Researcher: Which residue stands out at the site on this target, a VOC family protein from an unclassified Salinibacterium?

Modeller: An arginine on a strand, near an aspartate, a hydrophobic patch and a glycine-rich loop. Every structure here, and every gain, loss or unchanged result, is a computed estimate rather than a measurement.

Researcher: The target sequence is: MKTNPYLSFRDNAREALTYYQSVFGGTTEIHTFADFNASEDPDEQEWVMHGQLESPAGITLMMADTPKTQEYAPGGPMSISIAGFLSEKAAIENYWDKLCDGGRIDMPLERAEWGGIFGMVLDRYSVNWIVSISDDNETR

The starting antibody Fv, numbered sequentially along each chain, is: VH: QVQLVQSGAEVKKPGSSVKVSCKASGYTFTSSAISWVRQAPGQGLEWIGGIFPQYNYANYNAKFQGRVTITVDKSTTTAYMELSSLRSEDTAVYFCARDPNYSSPDNTGVWGQGTTVTVSS VL: DIQMTQSPSSLSASVGDRVTITCKASQSVNIFLAWYQQKPGKAPKFLIYAADTLQSGVPDRFSGSGSGTDFTLTISSLQPEDFATYFCQQERYYPFTFGQGTKLEIK

Structure prediction before any mutation:
């Protein structure tokens, strides 16, 4: 049993999925509204009904475009957390750099007062990311 | 319902300090950043700095380097902006604003009513 | 610091007119651009964030568009309460700089 982030977009989930593939690597899968005969609106036929990324590091992102019959309200109380250990630091810093490209760095990825490395970025698709790297000697 | 209420007007002498308060209500205080912006008489808007209350982390406009401190008190849901070494050109209306958080469920940005700070000898 | 330049600096228009105000950034701010309305003696009000997303409670006659360096605020059918000064603000790079403002006056 797993939980995965499911991101909602107005009409650009395909571009977002390509971007996240460039950040995390891995494979993508796209099913359109046309593929499932899920919309009668000609503008929505090539919109993403379900998109999915599976990265080599085991990161899964899912996403879809929002049909015109539904309200699209970007935002919410959620951020996506990437959390790892010092052994993963180089990989996480690489993800961080790519997430920051075209984004807004609200807290730079730096050592926090509580001892870990912590950062916060709003990416180019308005997705909030919290990135943390725990020390090997943090209390367990 | 979302509301920011600021402290009252201040008249200050050059070289002194001013501390403006901004009481937030109607939302989860830690869910959004608070910005401070000023407007000198007849002028446009100038961003002073902002704070993320959840992390007690502030960003500042370097123009105010060393003269401004932005803080929060989570228990009273109040943000503060203190400006020191005041000059006559610091005469302005000072606003706090709740930034729309792209992740905020209500996406409501709001400004406080403003606090007039007059610096004169 | 990123320079934000609004055009025009002022304009006169009649109720019912379509009005367009532009904002140009000195370098790309992606979608991190907000629009504000300010009436004399009042605090500004949020209209739009993320270039094109209306603040809750803002009438749908307001719309925003653009990304990168060029942004537009449009009022599709001007109402009496829309006569105000409008500001853009980039929100990508600290410090978050404002445009100089556009004053919208009745005829």
């Amino acid at each position: 049993m797993k939980t995965n982030p499911y991101l909602s977009f107005r009409d650009n989930a395909r571009e977002a999925l390509t971007y996240y593939q460039s950040v995390f690597g891995g494979t993508t899968e796209i099913h359109t509204f046309a593929d499932f005969n899920a919309s009668e609106d000609p503008d929505e036929q090539e919109w993403v009904m379900h998109g999915q990324l599976e990265s080599p590091a085991g990161i899964t992102l899912m996403m879809a475009d929002t049909p015109k019959t539904q309200e699209y309200a970007p935002g919410g109380p959620m951020s996506i957390s990437i959390a790892g250990f010092l052994s993963e630091k180089a990989a996480i810093e690489n993800y961080w750099d790519k997430l920051c490209d075209g984004g807004r760095i609200d807290m730079p990825l730096e050592r926090a007062e509580w001892g870990g490395i912590f950062g916060m970025v709003l990416d180019r698709y308005s997705v909030n990311w919290i990135v943390s790297i725990s020390d090997d000697n943090e209390t367990r | 319902q979302v509301q920011l209420v600021q402290s009252g007007a201040e008249v200050k002498k050059p070289g002194s300090s001013v501390k403006v308060s901004c009481k937030a209500s109607g939302y989860t205080f830690t869910s959004s950043a608070i910005s401070w912006v000023r407007q000198a008489p007849g002028q446009g808007l100038e961003w002073i700095g902002g704070i993320f209350p959840q992390y007690n982390y502030a960003n500042y406009n370097a123009k105010f380097q060393g003269r401004v401190t932005i803080t929060v008190d989570k228990s009273t849901t109040t943000a503060y902006m203190e400006l020191s070494s005041l000059r006559s050109e610091d005469t302005a209306v000072y606003f706090c604003a709740r930034d729309p958080n792209y992740s905020s469920p209500d996406n409501t940005g709001v400004w406080g009513q403003g606090t007039t700070v007059t610096v004169s000898s | 610091d990123i320079q934000m330049t609004q055009s025009p600096s002022s304009l006169s228009a009649s109720v019912g007119d379509r009005v367009t105000i532009t904002c140009k950034a000195s370098q790309s701010v992606n979608i991190f651009l907000a629009w504000y309305q300010q009436k004399p003696g009042k605090a500004p009000k949020f209209l739009i964030y993320a270039a094109d997303t209306l603040q809750s409670g803002v009438p749908d006659r307001f719309s925003g568009s653009g990304s990168g360096t060029d942004f537009t605020l449009t009022i599709s059918s001007l109402q009496p309460e829309d006569f105000a000064t409008y500001f853009c603000q980039q929100e990508r790079y600290y410090p978050f700089t404002f445009g100089q403002g556009t004053k919208l006056e009745i005829k």

What does light-chain R92Q in CDR-L3 do?

Modeller: It is predicted to strengthen binding and is kept. Glutamine preserves arginine's hydrogen bond to the target's G103 backbone, while its packing shifts from G102 to G103. Removing positive charge near the target's arginine, R104, may help.

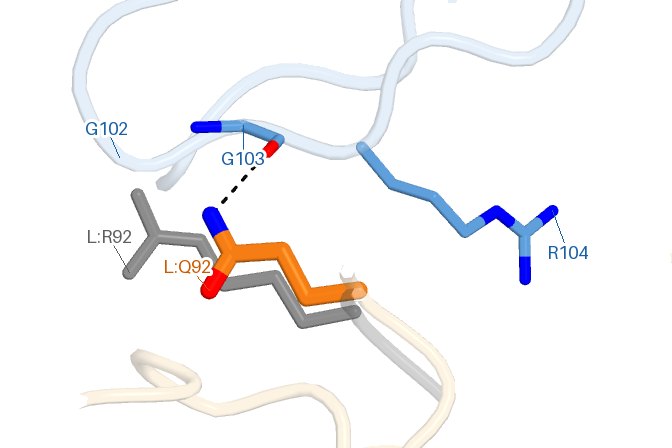
Light-chain R92Q beside target G102, G103 and R104, with the old side chain gray, the new orange and the target blue. Each close-up shows one of several predicted models, with close polar atoms joined by dashes; a bond that most other predictions lack is treated as absent in the text.

Researcher: And heavy-chain F52Y in CDR-H2 with light-chain Q92R?

Modeller: Computed binding goes down sharply. Heavy-chain F52 rests against target D106 and M120 beforehand, but the variant cannot be placed reliably, so contacts offer no explanation.

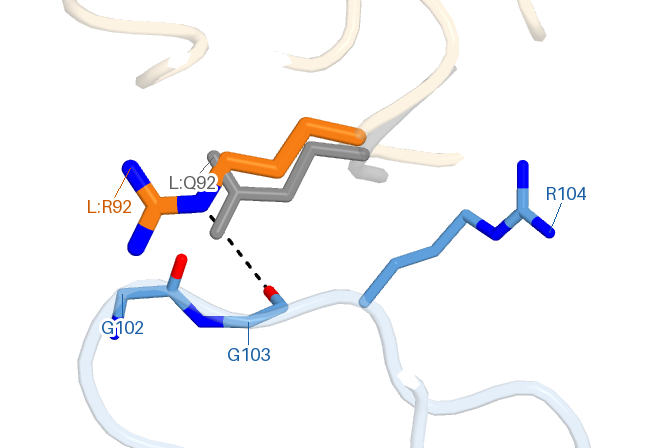
Light-chain Q92R near target G102, G103 and R104.

Researcher: What about heavy-chain Y102H in CDR-H3 with light-chain E91D in CDR-L3?

Modeller: The pair is computed to be favorable, giving the best design so far. Histidine loses tyrosine's backbone hydrogen bond to target G76 and its contact with L122. However, where glutamate only grazes target R104, the shorter aspartate forms a salt bridge and a backbone hydrogen bond. That plausibly drives the gain, though neither mutation is isolated.

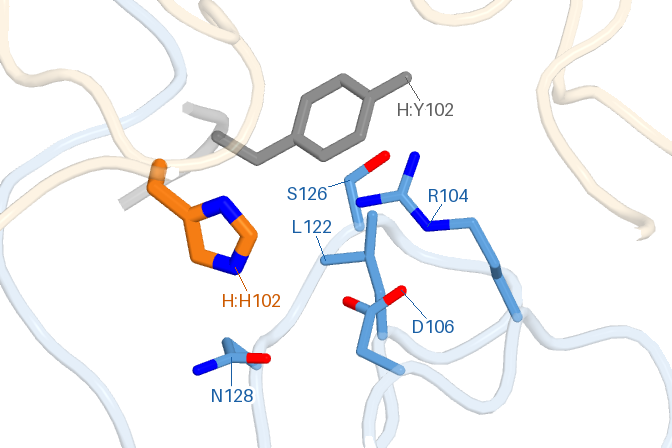
Heavy-chain Y102H among target R104, D106, L122 and N128.

Researcher: How does heavy-chain N59Y in CDR-H2 fare with light-chain D91Y?

Modeller: It is predicted to weaken binding greatly, and no dependable structure emerges. Tyrosine cannot replace aspartate's salt bridge to target R104, though added bulk at heavy-chain 59, beside target D106, could also matter.

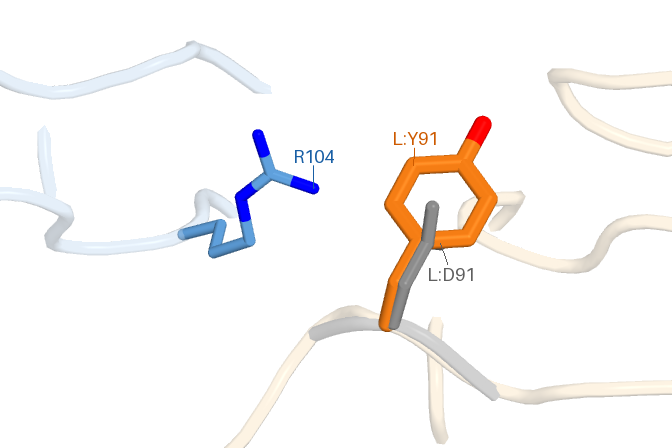
Light-chain D91Y by target R104, laid onto the earlier design's pose.

Researcher: And heavy-chain H102F/S103A?

Modeller: Computed binding goes up, and both mutations carry forward. Glancing contacts become definite ones: phenylalanine lies against target N128, and alanine makes a backbone-to-backbone hydrogen bond with target G76. Together they may seat CDR-H3 better.

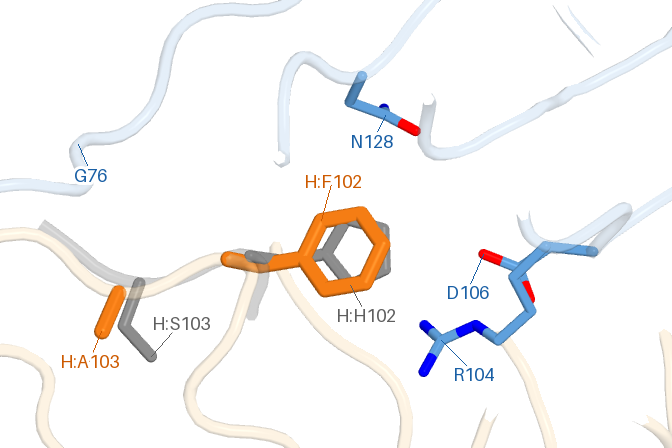
Heavy-chain H102F/S103A with target G76, R104, D106 and N128.

Researcher: What about heavy-chain F52Y with light-chain N30L in CDR-L1?

Modeller: This variant is computed to be strongly unfavorable. The original residues touch target D106, M120 and G102, but the new complex is too uncertain to show what becomes of those contacts.

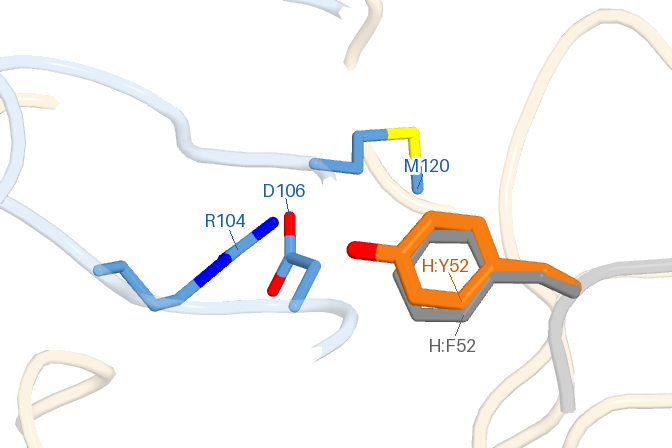
Heavy-chain F52Y near target D106 and M120, laid onto the earlier design's pose.

Researcher: And heavy-chain F52Y alone?

Modeller: It is predicted to weaken binding, so phenylalanine stays. Tyrosine keeps the packing and adds a hydrogen bond to target D106, but light-chain Y94 loses its own bond to that aspartate. The new hydroxyl may displace a better partner.

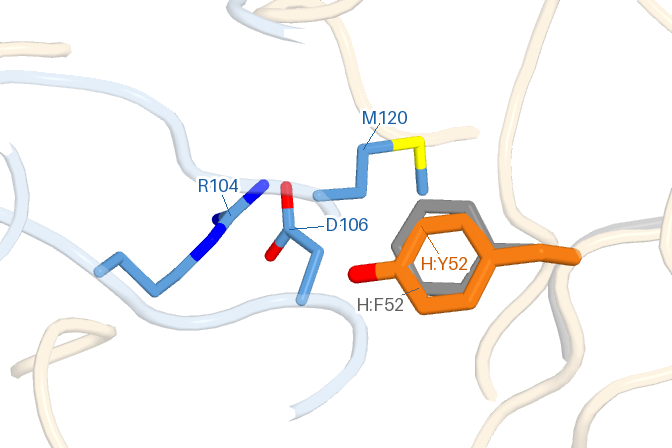
Heavy-chain F52Y with target R104, D106 and M120.

Researcher: What happens with heavy-chain Y55W in CDR-H2 and light-chain F32R in CDR-L1?

Modeller: Computed binding is essentially unchanged, and neither is adopted. Tryptophan retains contact with target M107, W114 and M120 but loses F118. Arginine gives up much of phenylalanine's packing and puts positive charge near target R104, whose salt bridge with heavy-chain D99 disappears. The contacts do not explain why this costs so little.

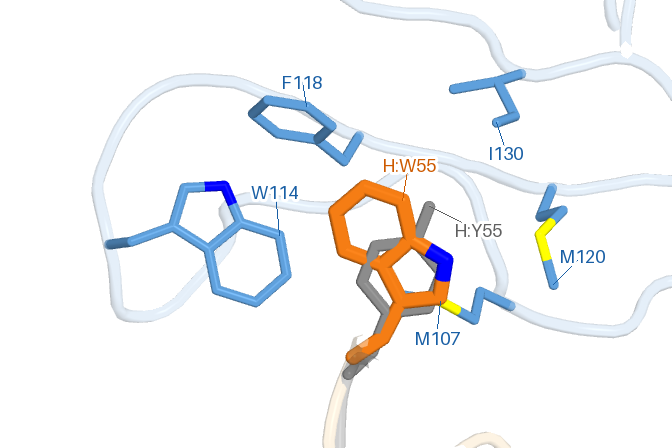
Heavy-chain Y55W among target M107, W114, F118 and M120.

Researcher: How about heavy-chain A103T?

Modeller: Computed binding goes down. Threonine keeps the backbone bond to target G76 and reaches P77, M78 and N128, while heavy-chain F102 loses its contact with N128. The branched side chain may crowd its neighbor.

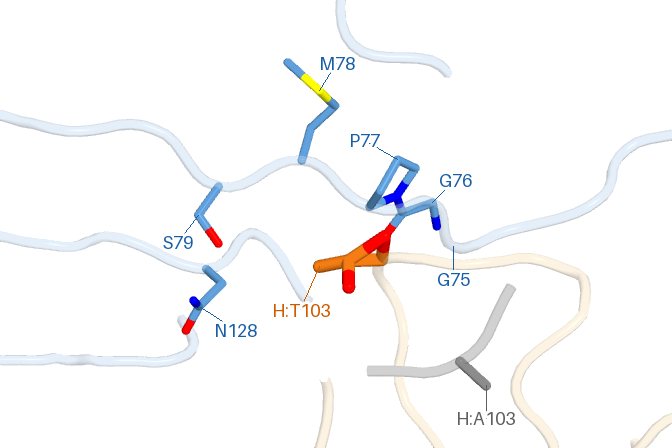
Heavy-chain A103T near target G76, P77, M78 and N128, with the old binder laid onto the new pose.

Researcher: And heavy-chain A103T/S104A?

Modeller: That is computed to be unfavorable too. Threonine touches target N128, and the backbone bond to target G76 moves to heavy-chain 104, previously only a marginal contact. Both threonine variants suggest that heavy-chain 103 suits something smaller.

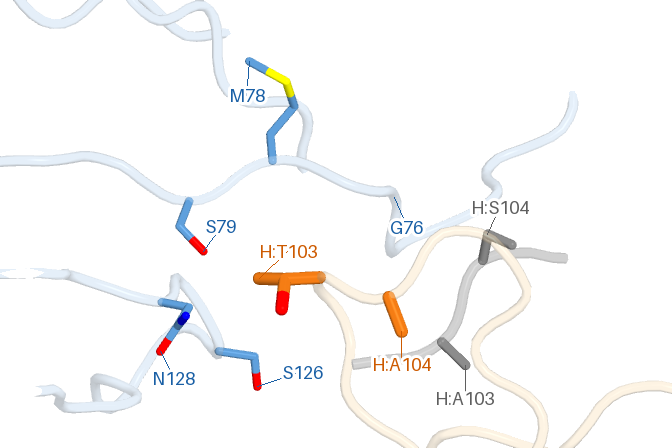
Heavy-chain A103T/S104A near target G76 and N128, with the old binder laid onto the new pose.

Researcher: What does heavy-chain P105W in CDR-H3 do?

Modeller: It is predicted to weaken binding. Proline just brushes target A73, whereas tryptophan leans on P77. The loop's contacts rearrange, with some gains, but heavy-chain D99 loses its salt bridge to target R104. Proline may hold the loop in a useful shape.

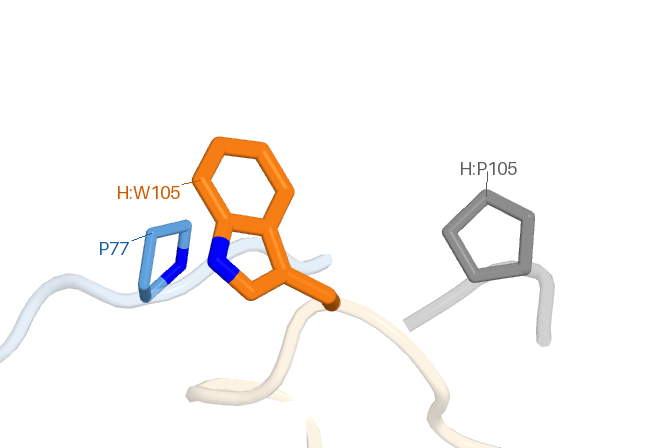
Heavy-chain P105W by target P77, with the old binder laid onto the new pose.

Researcher: And heavy-chain Y57F/N59D in CDR-H2 with light-chain F32Y?

Modeller: Computed binding goes down steeply, with no trustworthy placement. Beforehand, heavy-chain Y57 meets target M107, and light-chain F32 covers target G103, R104, L122 and R124. The new aspartate might repel target D106, but no single mutation can be blamed.

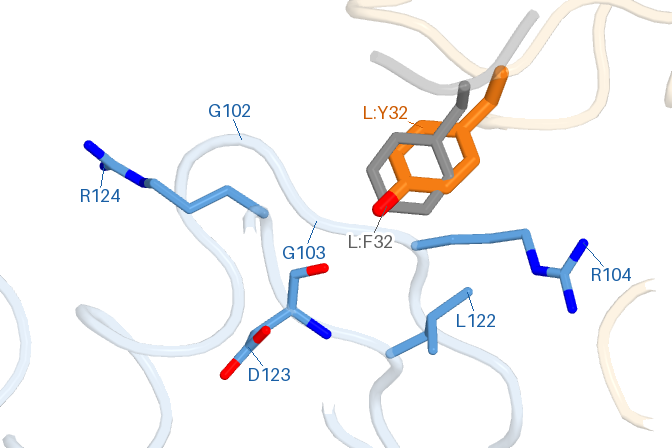
Light-chain F32Y among target G103, R104, L122 and R124.

Researcher: What about light-chain N30Y/I31P/Y49R, spanning CDR-L1 and the framework?

Modeller: The combination is predicted to strengthen binding and becomes the best design so far. Arginine hydrogen-bonds to the backbone of target P74, which the old tyrosine hardly reaches. Proline preserves contact with target R124, while light-chain 30 loosens against target G102. The new bond is a plausible contributor, though the effects cannot be separated.

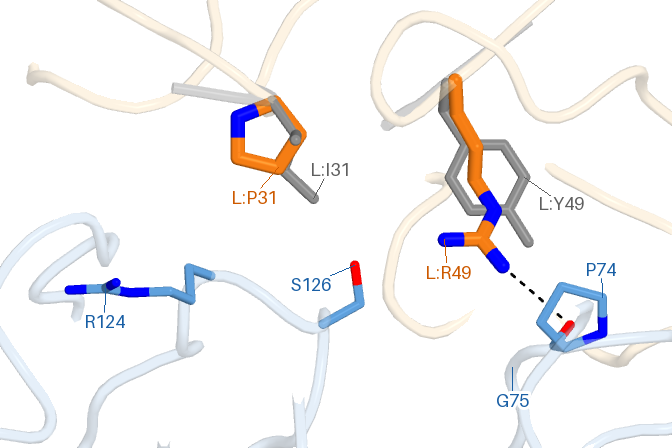
Light-chain I31P/Y49R with target P74, G75, R124 and S126.

Researcher: And light-chain Y94W in CDR-L3?

Modeller: It is computed to be highly unfavorable. Tryptophan still touches target D106 but loses tyrosine's hydrogen bond, and heavy-chain N59 loses its bond to that residue's backbone. Packing apparently cannot replace these polar contacts.

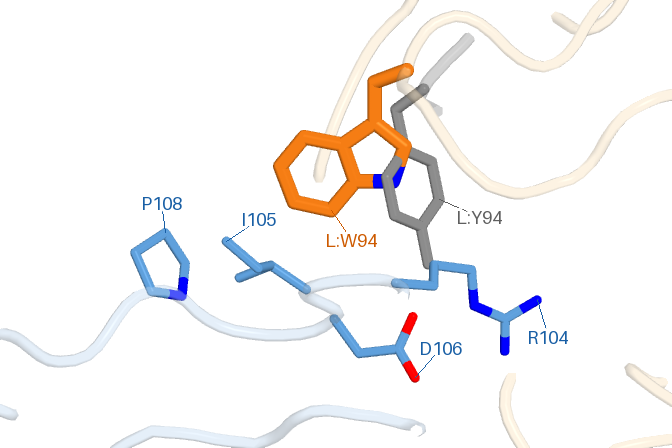
Light-chain Y94W near target R104, I105, D106 and P108.

Researcher: How does heavy-chain Y57A with light-chain Y94N fare?

Modeller: Computed binding goes down a long way, and the complex is too uncertain to interpret. The shorter side chains probably fall short of target M107 and D106, which the tyrosines reach.

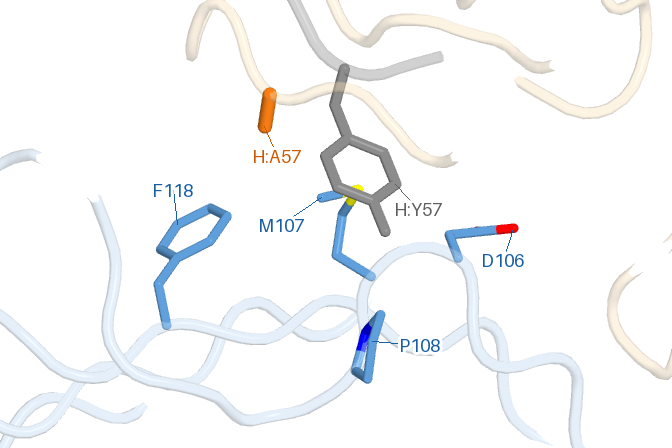
Heavy-chain Y57A near target D106, M107, P108 and F118.

Researcher: And heavy-chain N101E in CDR-H3?

Modeller: The predicted effect is neutral, so asparagine remains. Either residue sits against target L122, and the added charge finds no evident partner.

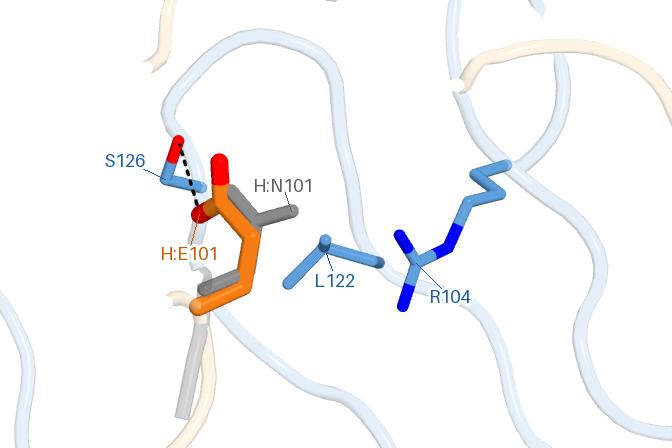
Heavy-chain N101E with target R104, L122 and S126.

Researcher: Which design is best overall?

Modeller: The one with heavy-chain Y102F/S103A and light-chain N30Y/I31P/Y49R/E91D/R92Q. Its predicted binding is far stronger than the starting design's, and its interface is modelled confidently.

Its sequence is: VH: QVQLVQSGAEVKKPGSSVKVSCKASGYTFTSSAISWVRQAPGQGLEWIGGIFPQYNYANYNAKFQGRVTITVDKSTTTAYMELSSLRSEDTAVYFCARDPNFASPDNTGVWGQGTTVTVSS VL: DIQMTQSPSSLSASVGDRVTITCKASQSVYPFLAWYQQKPGKAPKFLIRAADTLQSGVPDRFSGSGSGTDFTLTISSLQPEDFATYFCQQDQYYPFTFGQGTKLEIK

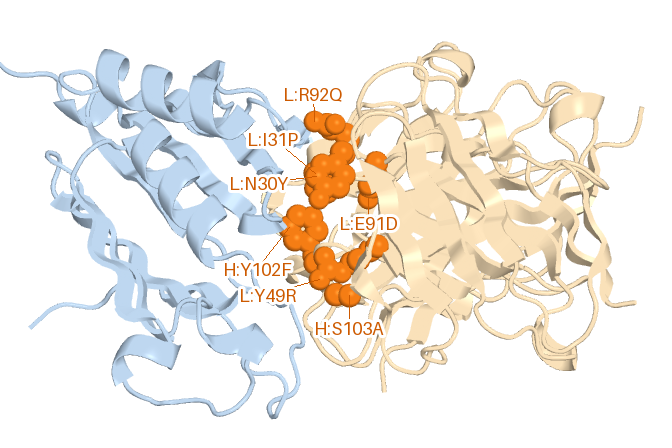
The whole final complex, target pale blue and binder pale orange, with side chains that differ from the start as orange spheres.

Researcher: So what does this target want from a binder?

Modeller: The predictions favor surrounding target R104 with aspartates at light-chain 91 and heavy-chain 99, and phenylalanines at light-chain 32 and 96. Target D106 takes hydrogen bonds from light-chain Y94 and heavy-chain N59, while the aromatic heavy-chain F52, Y55 and Y57 cover the target's M107, F118 and M120 patch.

They also favor bonds to the target's backbone, from neutral light-chain Q92, long light-chain R49 and the main chain of small heavy-chain A103, with heavy-chain F102 against target N128. They argue against tyrosine at heavy-chain 52, extra bulk at heavy-chain 103 or 105, and mutations that sacrifice the light-chain D91 salt bridge or Y94 hydrogen bond.